Changing a minibinder against a DUF3806 domain-containing protein

The target is a DUF3806 domain-containing protein, with the sequence: MADNRAGEPRAEEMRARAAAFVAHVTARNRLPLDYSERSLRVVDFMVDGLRKGGADPDRARGTLVALGAYAGEVLVRRAGAVWVDCDASQRTCFGQPVAVRMPDGRVWNPLGKVRNRFETGAPEESLQLFYLRLHGRARRVAA

The starting binder, and first template, was: SVEDILKILKMDPEDRMEYFSEKVKKMSNEERKELLKEVKKLLKENKKYEKQLRIMIFQLEVIIGN

The two are predicted to dock like this:
């Protein structure tokens, strides 16, 4: 019998989930996601296409989680963030089991950000824009 | 058809995504699979729109359920 917690995203799995998604998209679509800030614009386009194309939310869930894992991993690799498991308060606030913690202590919710963009289509729900705002502020504060 | 996809690719970027996505949304999965074959064929023959075509393929594959 499968344990519900066994299927839930965990912080220790997020790097592997991002890598598996990158490998899958590279092999199947030849879209090289290179963990650059610019590649988050490709993530924005992918989310928009799924929303506008009427993707079934339940069927797309795995892809949306993978996109969020990728976005968070960009912050880990480029901005010194770390994946964390959300505590009870953070789970209530974010609606997600994992987040990334910036060097200045701020916590960002990349899985939630992807879901918000998928659900609303709002241009300001950009993974690229939030990376730039978080990365720049994190470095200035740490100095 | 290939001809229809080329018309879509020549649109402004925002119009392109909207029009293609609306078209996909109204299709059955059988029609989406046929469109996917046409997009893949065009990708083999066309380098100008390579990135856009690859995103279309990704979108179709997720929506079909592959």
């Amino acid at each position: 019998m499968a344990d519900n917690r066994a299927g839930e995203p965990r912080a220790e799995e997020m790097r592997a989930r991002a890598a598996a998604f990158v490998a899958h998209v590279t092999a199947r679509n030849r879209l090289p996601l290179d963990y650059s800030e610019r590649s988050l614009r490709v993530v924005d386009f992918m989310v928009d296409g799924l929303r506008k194309g009427g993707a079934d939310p339940d069927r797309a869930r795995g892809t949306l989680v993978a996109l969020g894992a990728y976005a968070g991993e960009v912050l880990v690799r480029r901005a010194g963030a770390v994946w964390v498991d959300c505590d009870a308060s953070q789970r209530t606030c974010f609606g997600q089991p994992v987040a990334v913690r910036m060097p200045d202590g701020r916590v960002w919710n990349p899985l939630g950000k992807v879901r918000n963009r998928f659900e609303t289509g709002a241009p300001e729900e950009s993974l690229q824009l939030f990376y730039l705002r978080l990365h720049g502020r994190a470095r200035r504060v740490a100095a | 058809s290939v001809e229809d996809i080329l018309k879509i690719l020549k649109m402004d970027p925002e119009d392109r995504m909207e029009y293609f996505s609306e078209k996909v949304k109204k299709m059955s999965n059988e029609e989406r699979k046929e469109l996917l074959k046409e997009v893949k064929k065009l990708l083999k023959e066309n380098k100008k729109y390579e990135k856009q075509l690859r995103i279309m393929i990704f979108q179709l594959e997720v929506i079909i359920g592959n």

All structures and outcomes below come from computer predictions of the binding interface, not from measurements.

The first candidate carried S21V + N29G + I57T. Binder S21, in helix 2, lay against target K52, while binder N29 and I57 only grazed target R59 and N29, respectively. Predicted affinity fell. The complex could not be modelled reliably, so contacts cannot explain the loss or assign it to one change.

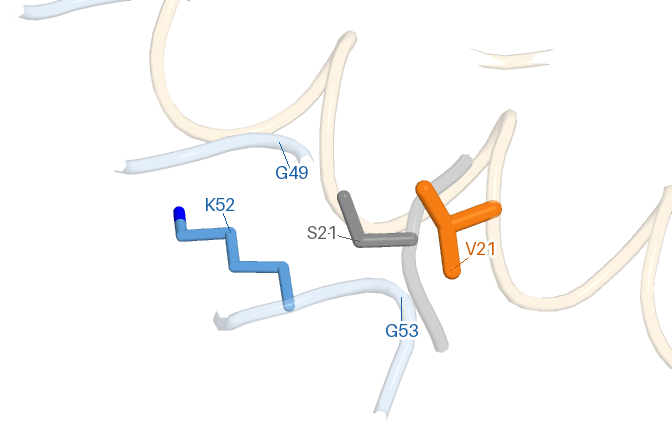
S21V is shown near target G49, K52 and G53, with the old side chain gray, the new one orange and target residues blue. Each close-up shows one of several predicted models, with close polar atoms joined by dashes; the text follows the consensus of the predictions, so the two can differ.

M17V shortened a helix 2 side chain that rested on target G49. This was a predicted gain, and the candidate became the template. The valine met target F45 and D48, and binder P13 also reached F45. A compact hydrophobic residue probably lets this end of the helix settle against the aromatic ring.

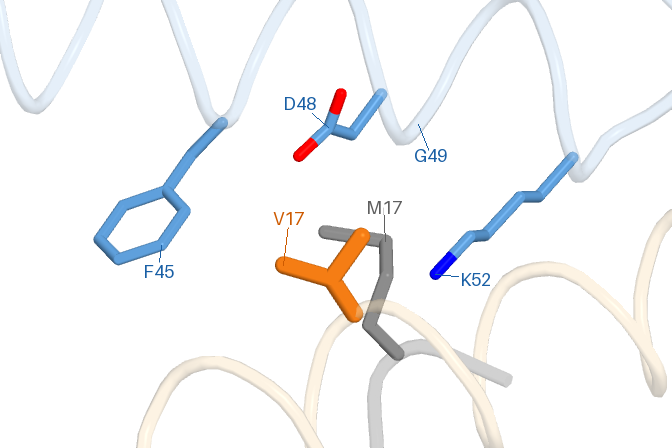
M17V is shown with target F45, D48, G49 and K52.

F58W enlarged an aromatic residue in helix 4 that touched target F21, V25, N29 and M46. Predicted affinity rose sharply, and the change was kept. Tryptophan retained N29 and M46 and exchanged the others for L31, L50 and T63, while binder R54 lost touch with L31. The broader ring seems to fill this largely hydrophobic patch more completely.

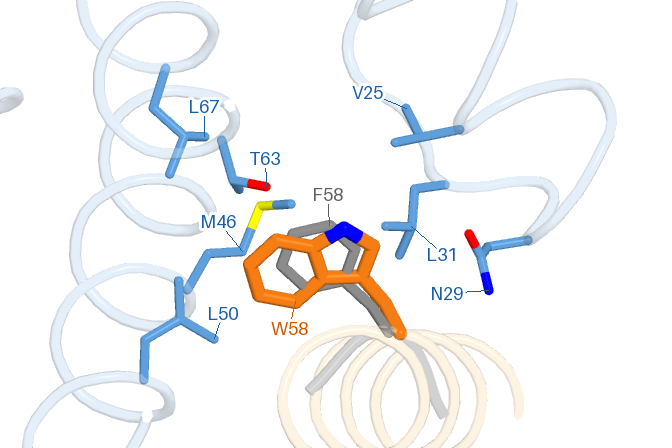
F58W is shown among target V25, N29, L31, M46, L50, T63 and L67.

K51F + I55L + I64L altered helix 4. K51 had leaned on target P32 and I55 on target L31, and the backbone of I64 was hydrogen-bonded to target R59. The candidate was superior by the score and became the template. F51 covered target L31, P32 and V42, L55 added M46, and L64 kept the backbone bond. Binder R54 also regained L31. Wider nonpolar coverage is a plausible reason, though the changes were not separated here.

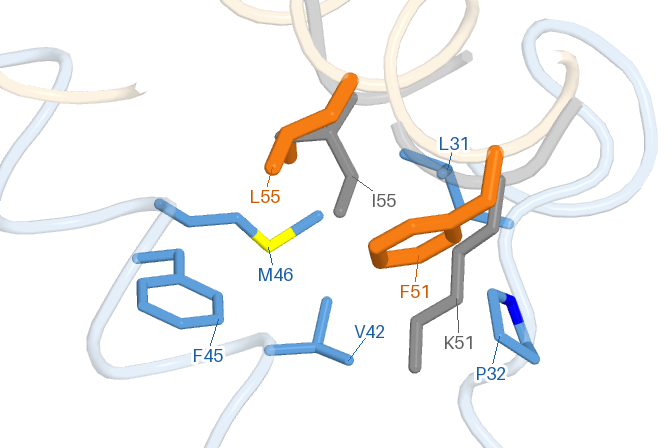
I55L and K51F are shown with target L31, P32, V42, F45 and M46.

E61Q removed the charge from a helix 4 residue that formed a salt bridge with target R28 and a hydrogen bond with target N29. It was predicted to be harmless but no help, and was not kept. Glutamine still lay along R28 and bonded to N29, and binder N66 gained a backbone hydrogen bond to R28. The salt bridge appears dispensable, or was offset by that bond.

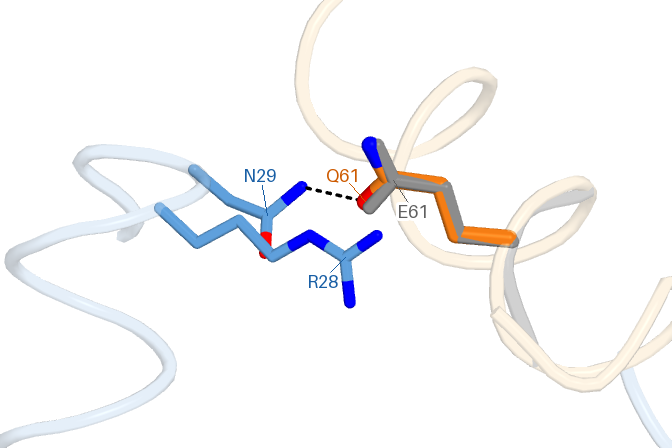
E61Q is shown beside target R28 and N29.

G65Q added a side chain in the binder's C-terminal tail, where glycine just brushed target R59. The candidate was predicted to bind more weakly. Glutamine came no closer to engaging R59, and binder E61 lost its close fit against target R28. The tail may need glycine's flexibility.

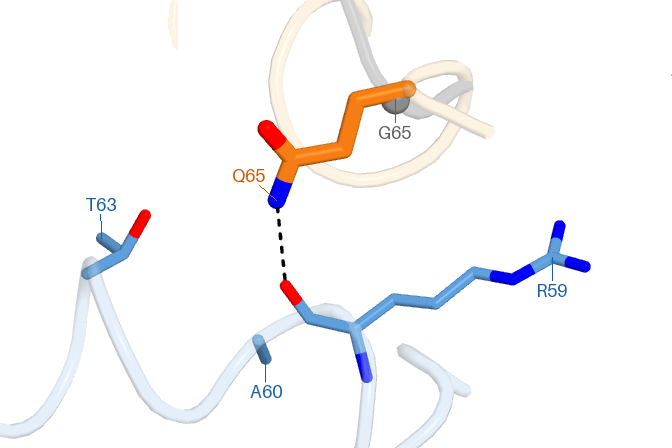
G65Q is shown near target R59, A60 and T63.

S21Y put a large ring in place of the serine that rested against target K52. The result was a predicted loss. Tyrosine reached target G49, K52 and G53, and new contacts appeared along helix 4, but binder P13 and V17 both left target F45, and V17 also left D48. The extra bulk probably propped helix 2 away from the target.

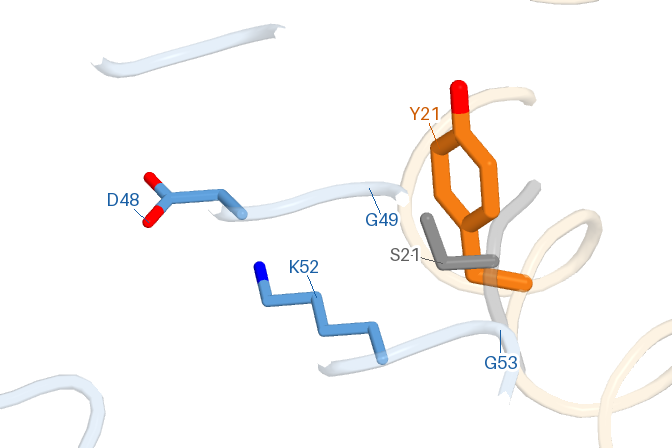
S21Y is shown with target D48, G49, K52 and G53.

F51L replaced the ring spanning target L31, P32 and V42 with a smaller aliphatic group. Predicted affinity dropped. Leucine held only P32, while binder R54 lost target L31 and binder V62 lost target T63. Hydrophobicity alone seems insufficient here, and phenylalanine's reach likely contributed to the earlier gain.

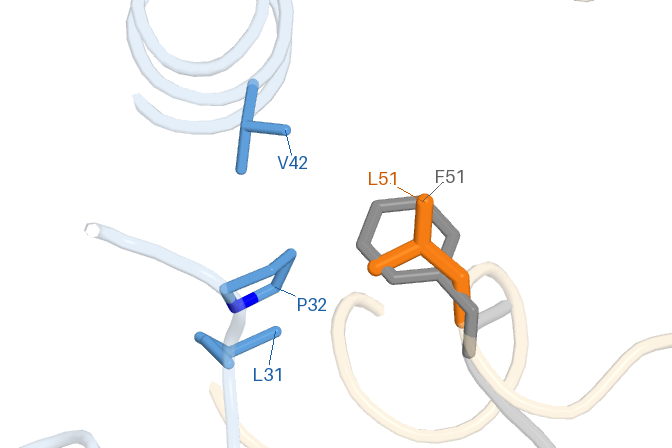
F51L is shown with target L31, P32 and V42.

I57L rearranged the branching of a helix 4 residue that only skimmed target N29. It was predicted to be harmful. Leucine was just as peripheral, yet binder R54 lost target L31 and binder L55 lost target M46. The effect may be indirect, through the way helix 4 sits.

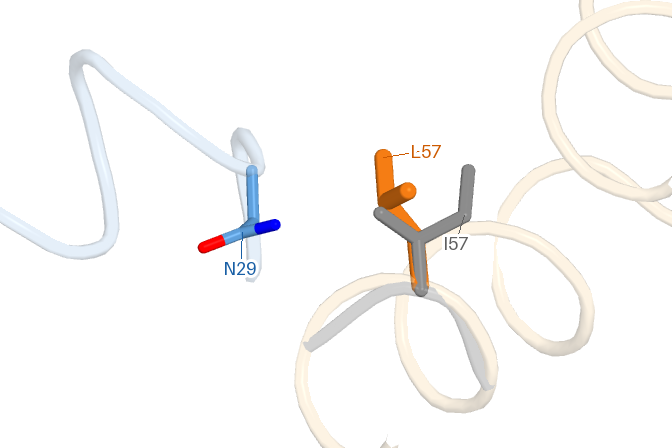
I57L is shown next to target N29.

In E22S + I57L + Q59L, binder E22 and I57 had only marginal contact with target K52 and N29, respectively. Q59, in helix 4, lay on target G49 and hydrogen-bonded to its backbone. Predicted affinity fell steeply. L59 touched G49 and L50 but could not form that bond, and binder L55 lost target M46, although binder E18 gained a salt bridge to K52. Since I57L was unfavorable alone, the loss cannot be pinned on position 59.

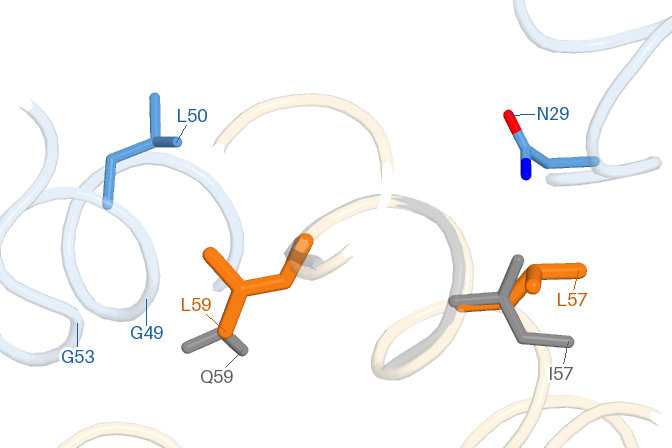
Q59L and I57L are shown with target N29, G49, L50 and G53.

V17I + F51W + L64K changed the valine on target F45 and D48, the phenylalanine on target L31, P32 and V42, and the leucine whose backbone bonded to target R59. The candidate was far inferior by the score. No dependable binding arrangement emerged. Crowding at positions 17 or 51 is conceivable, but there were no contacts to test that idea.

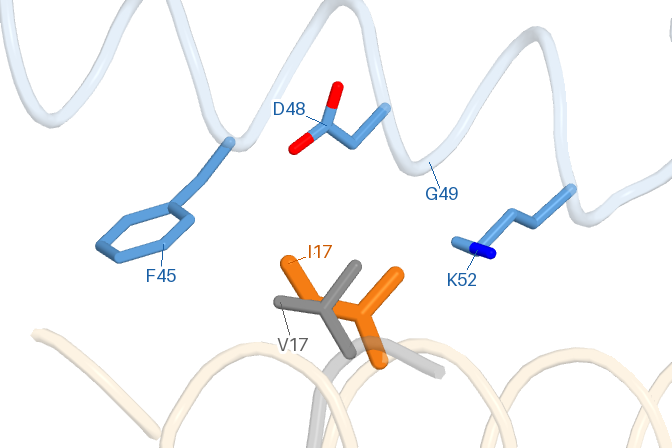
V17I is shown near target F45, D48, G49 and K52.

Q59S shortened the glutamine that covered target G49 and bonded to its backbone. This brought a large predicted loss. Serine gave up both interactions and merely grazed target L50, and new contacts made by binder E18 and L55 did not compensate. It is probably too small to fill the space over G49.

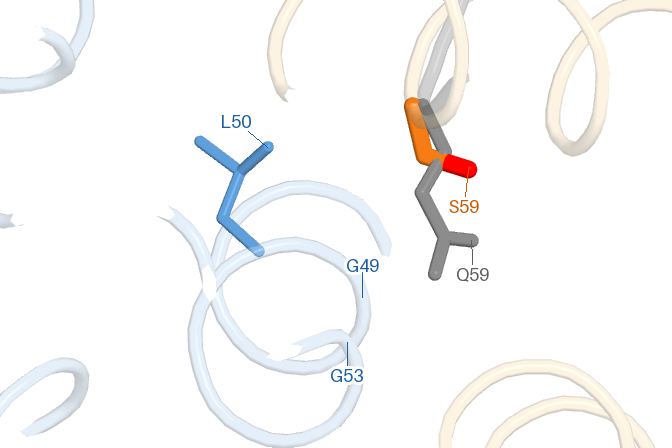
Q59S is shown with target G49, L50 and G53.

K25Q + Q59E + G65E made the binder more acidic. K25, in helix 2, had lain across target G53 and G54, Q59 had bonded to target G49, and G65 had hardly reached target R59. Predicted binding weakened. Q25 kept its contacts and E65 formed a salt bridge with target R28, but E59 lost the hydrogen bond and binder L55 shifted from target M46 to F45. A charged glutamate cannot donate a hydrogen bond to a backbone carbonyl, which may matter, though replacing G65 had also been costly by itself.

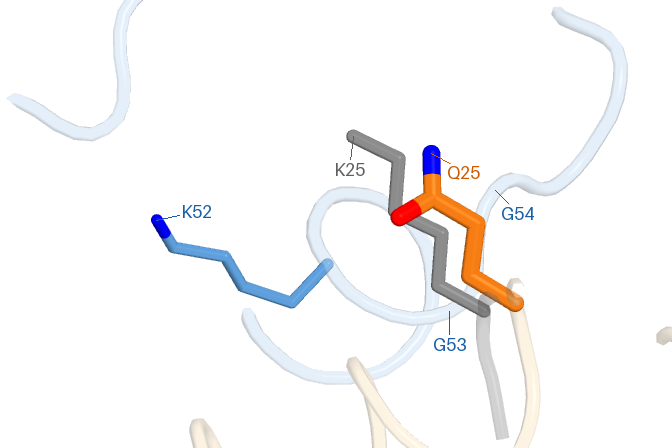
K25Q is shown with target K52, G53 and G54.

S21G + M27S + Q59T changed the serine against target K52, a binder loop residue with no lasting target contact, and the glutamine bonded to target G49. The candidate was predicted to bind more tightly and became the template. G21 lightly touched target K52 and G53, S27 stayed clear, and T59 covered G49 without the hydrogen bond. Binder E18 formed a salt bridge with K52, and binder V24 reached G53. Glycine may let helix 2 approach more closely, while threonine's methyl group may supply contact that serine lacked. No change can take sole credit, but the bond to G49 was evidently not essential.

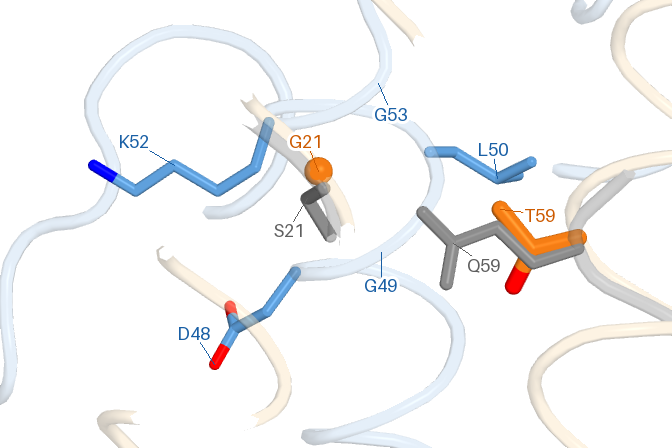
Q59T and S21G are shown with target D48, G49, L50, K52 and G53.

N66V made the binder's terminal residue, which had only fleeting contact with target R28, hydrophobic. Predicted affinity was essentially unchanged, and the template stayed. Valine was equally detached, suggesting that this side chain contributes little.

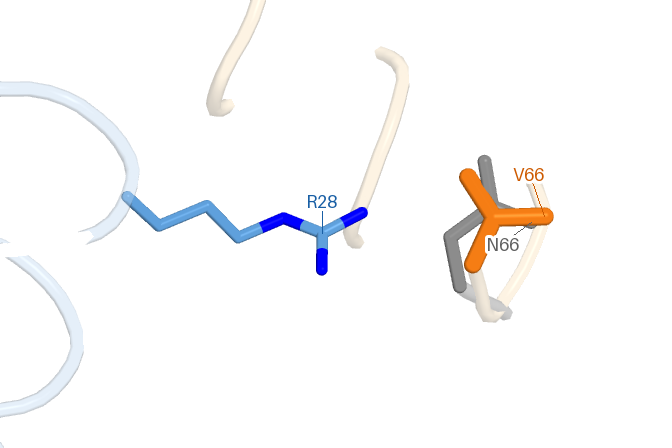
N66V is shown near target R28.

V17M + G21E + I57V changed the valine on target F45 and D48, the glycine close to target K52 and G53, and the isoleucine at the edge of target N29. The combination was predicted to be very harmful. E21 pressed against target G49 and K52, but M17 held no stable contact, binder P13 lost F45 and binder K25 lost target G54. V57 remained peripheral. Longer side chains may have displaced helix 2, consistent with the earlier single changes at positions 17 and 21.

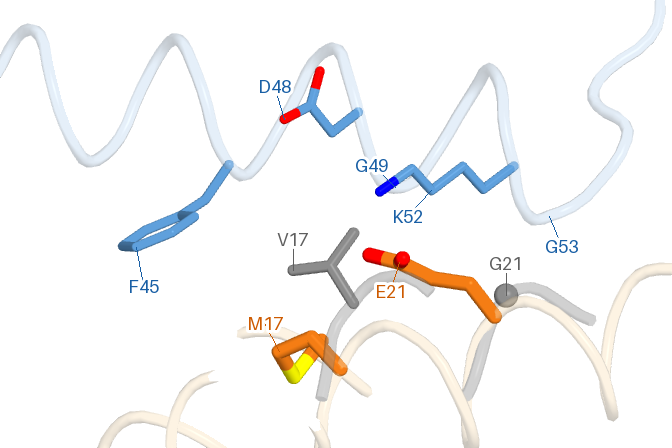
G21E and V17M are shown with target F45, D48, G49, K52 and G53.

In E14Q + K25G + R32M, binder K25 had covered target G53 and G54, while binder E14 and R32 had only brushed target R41 and G53, respectively. The candidate was about level by the score and was not adopted. Q14 hydrogen-bonded to target D48, and binder G21 made a backbone-to-backbone bond with G53. However, G25 kept only faint contact, M32 had none that lasted, and binder E18 lost its salt bridge and sat near the like-charged D48. Gains and losses may have cancelled.

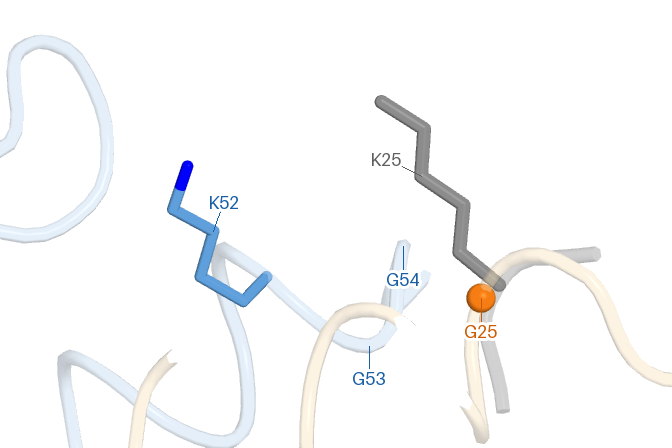
K25G is shown beside target K52, G53 and G54.

E18A + N29E + E61Q replaced the glutamates that formed salt bridges with target K52 and R28, along with a helix 3 asparagine that did not engage the target. Predicted affinity held roughly steady, so the template was retained. A18 scarcely reached K52, binder E29 remained uninvolved, and Q61 kept its hydrogen bond to target N29. Binder N66 again bonded to R28 through the backbone. Both salt bridges seem expendable, perhaps because water competes for exposed charges.

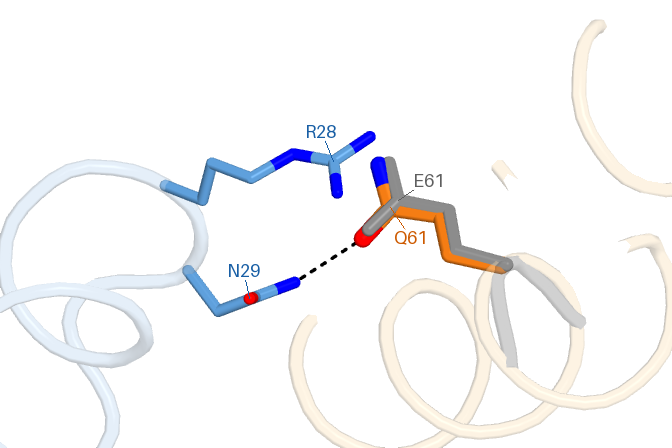
E61Q is shown with target R28 and N29.

G21T placed a small branched side chain where glycine had lightly touched target K52 and G53. The candidate was predicted to bind more weakly. Threonine contacted K52, but binder P13 and V17 lost target F45, and V17 lost D48, just as with tyrosine. Even modest bulk here appears to lift the start of helix 2.

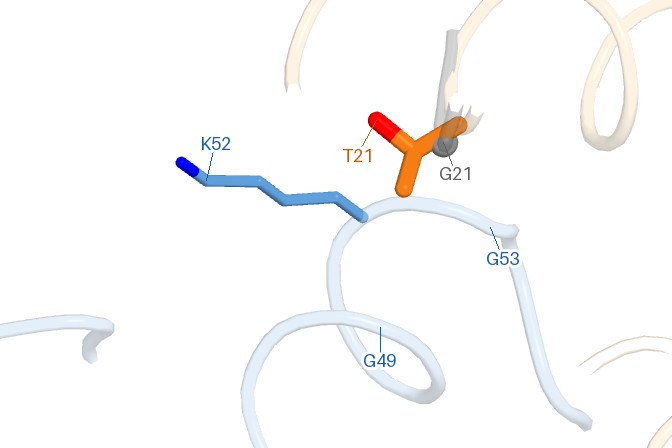
G21T is shown with target G49, K52 and G53.

The best design overall carried M17V + S21G + M27S + K51F + I55L + W58 in place of F58, together with Q59T + I64L. It had a confidently modelled interface and was far superior to the starting binder by the score. Its sequence was: SVEDILKILKMDPEDRVEYFGEKVKKSSNEERKELLKEVKKLLKENKKYEFQLRLMIWTLEVILGN

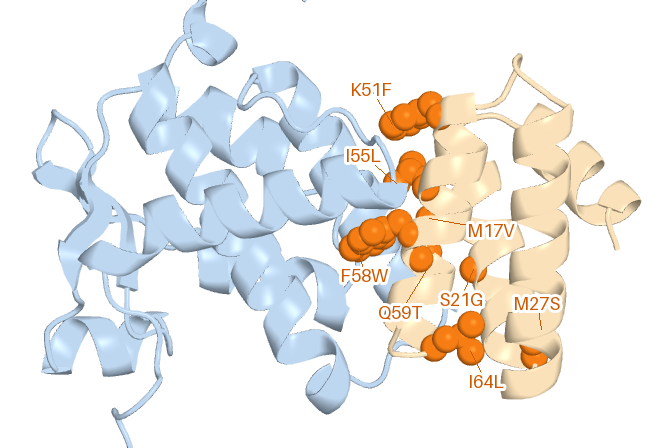
The whole final complex is shown with the target pale blue, the binder pale orange and side chains that differ from the start as orange spheres.

For this target, the predictions favor a hydrophobic face on binder helix 4. Tryptophan at 58, against target L31, M46, L50 and T63, gave the largest gain from a single change. Phenylalanine at 51 covers target L31, P32 and V42 better than leucine, and L55 adds contact with M46. Position 59 appears to need enough side chain to cover target G49, with glutamine or threonine preferred to serine. Binder R54, V62 and I63 also line the interface, but were never varied.

On helix 2, the predictions favor compact residues: valine at 17 against target F45 and D48, and glycine or serine at 21, facing the glycine-rich stretch around target K52. They argue against greater bulk at 21, and against I57L and G65Q despite how little those positions touch the target. The salt bridges from binder E18 and E61 appear optional, so a close nonpolar fit is expected to matter more here than added charge pairs.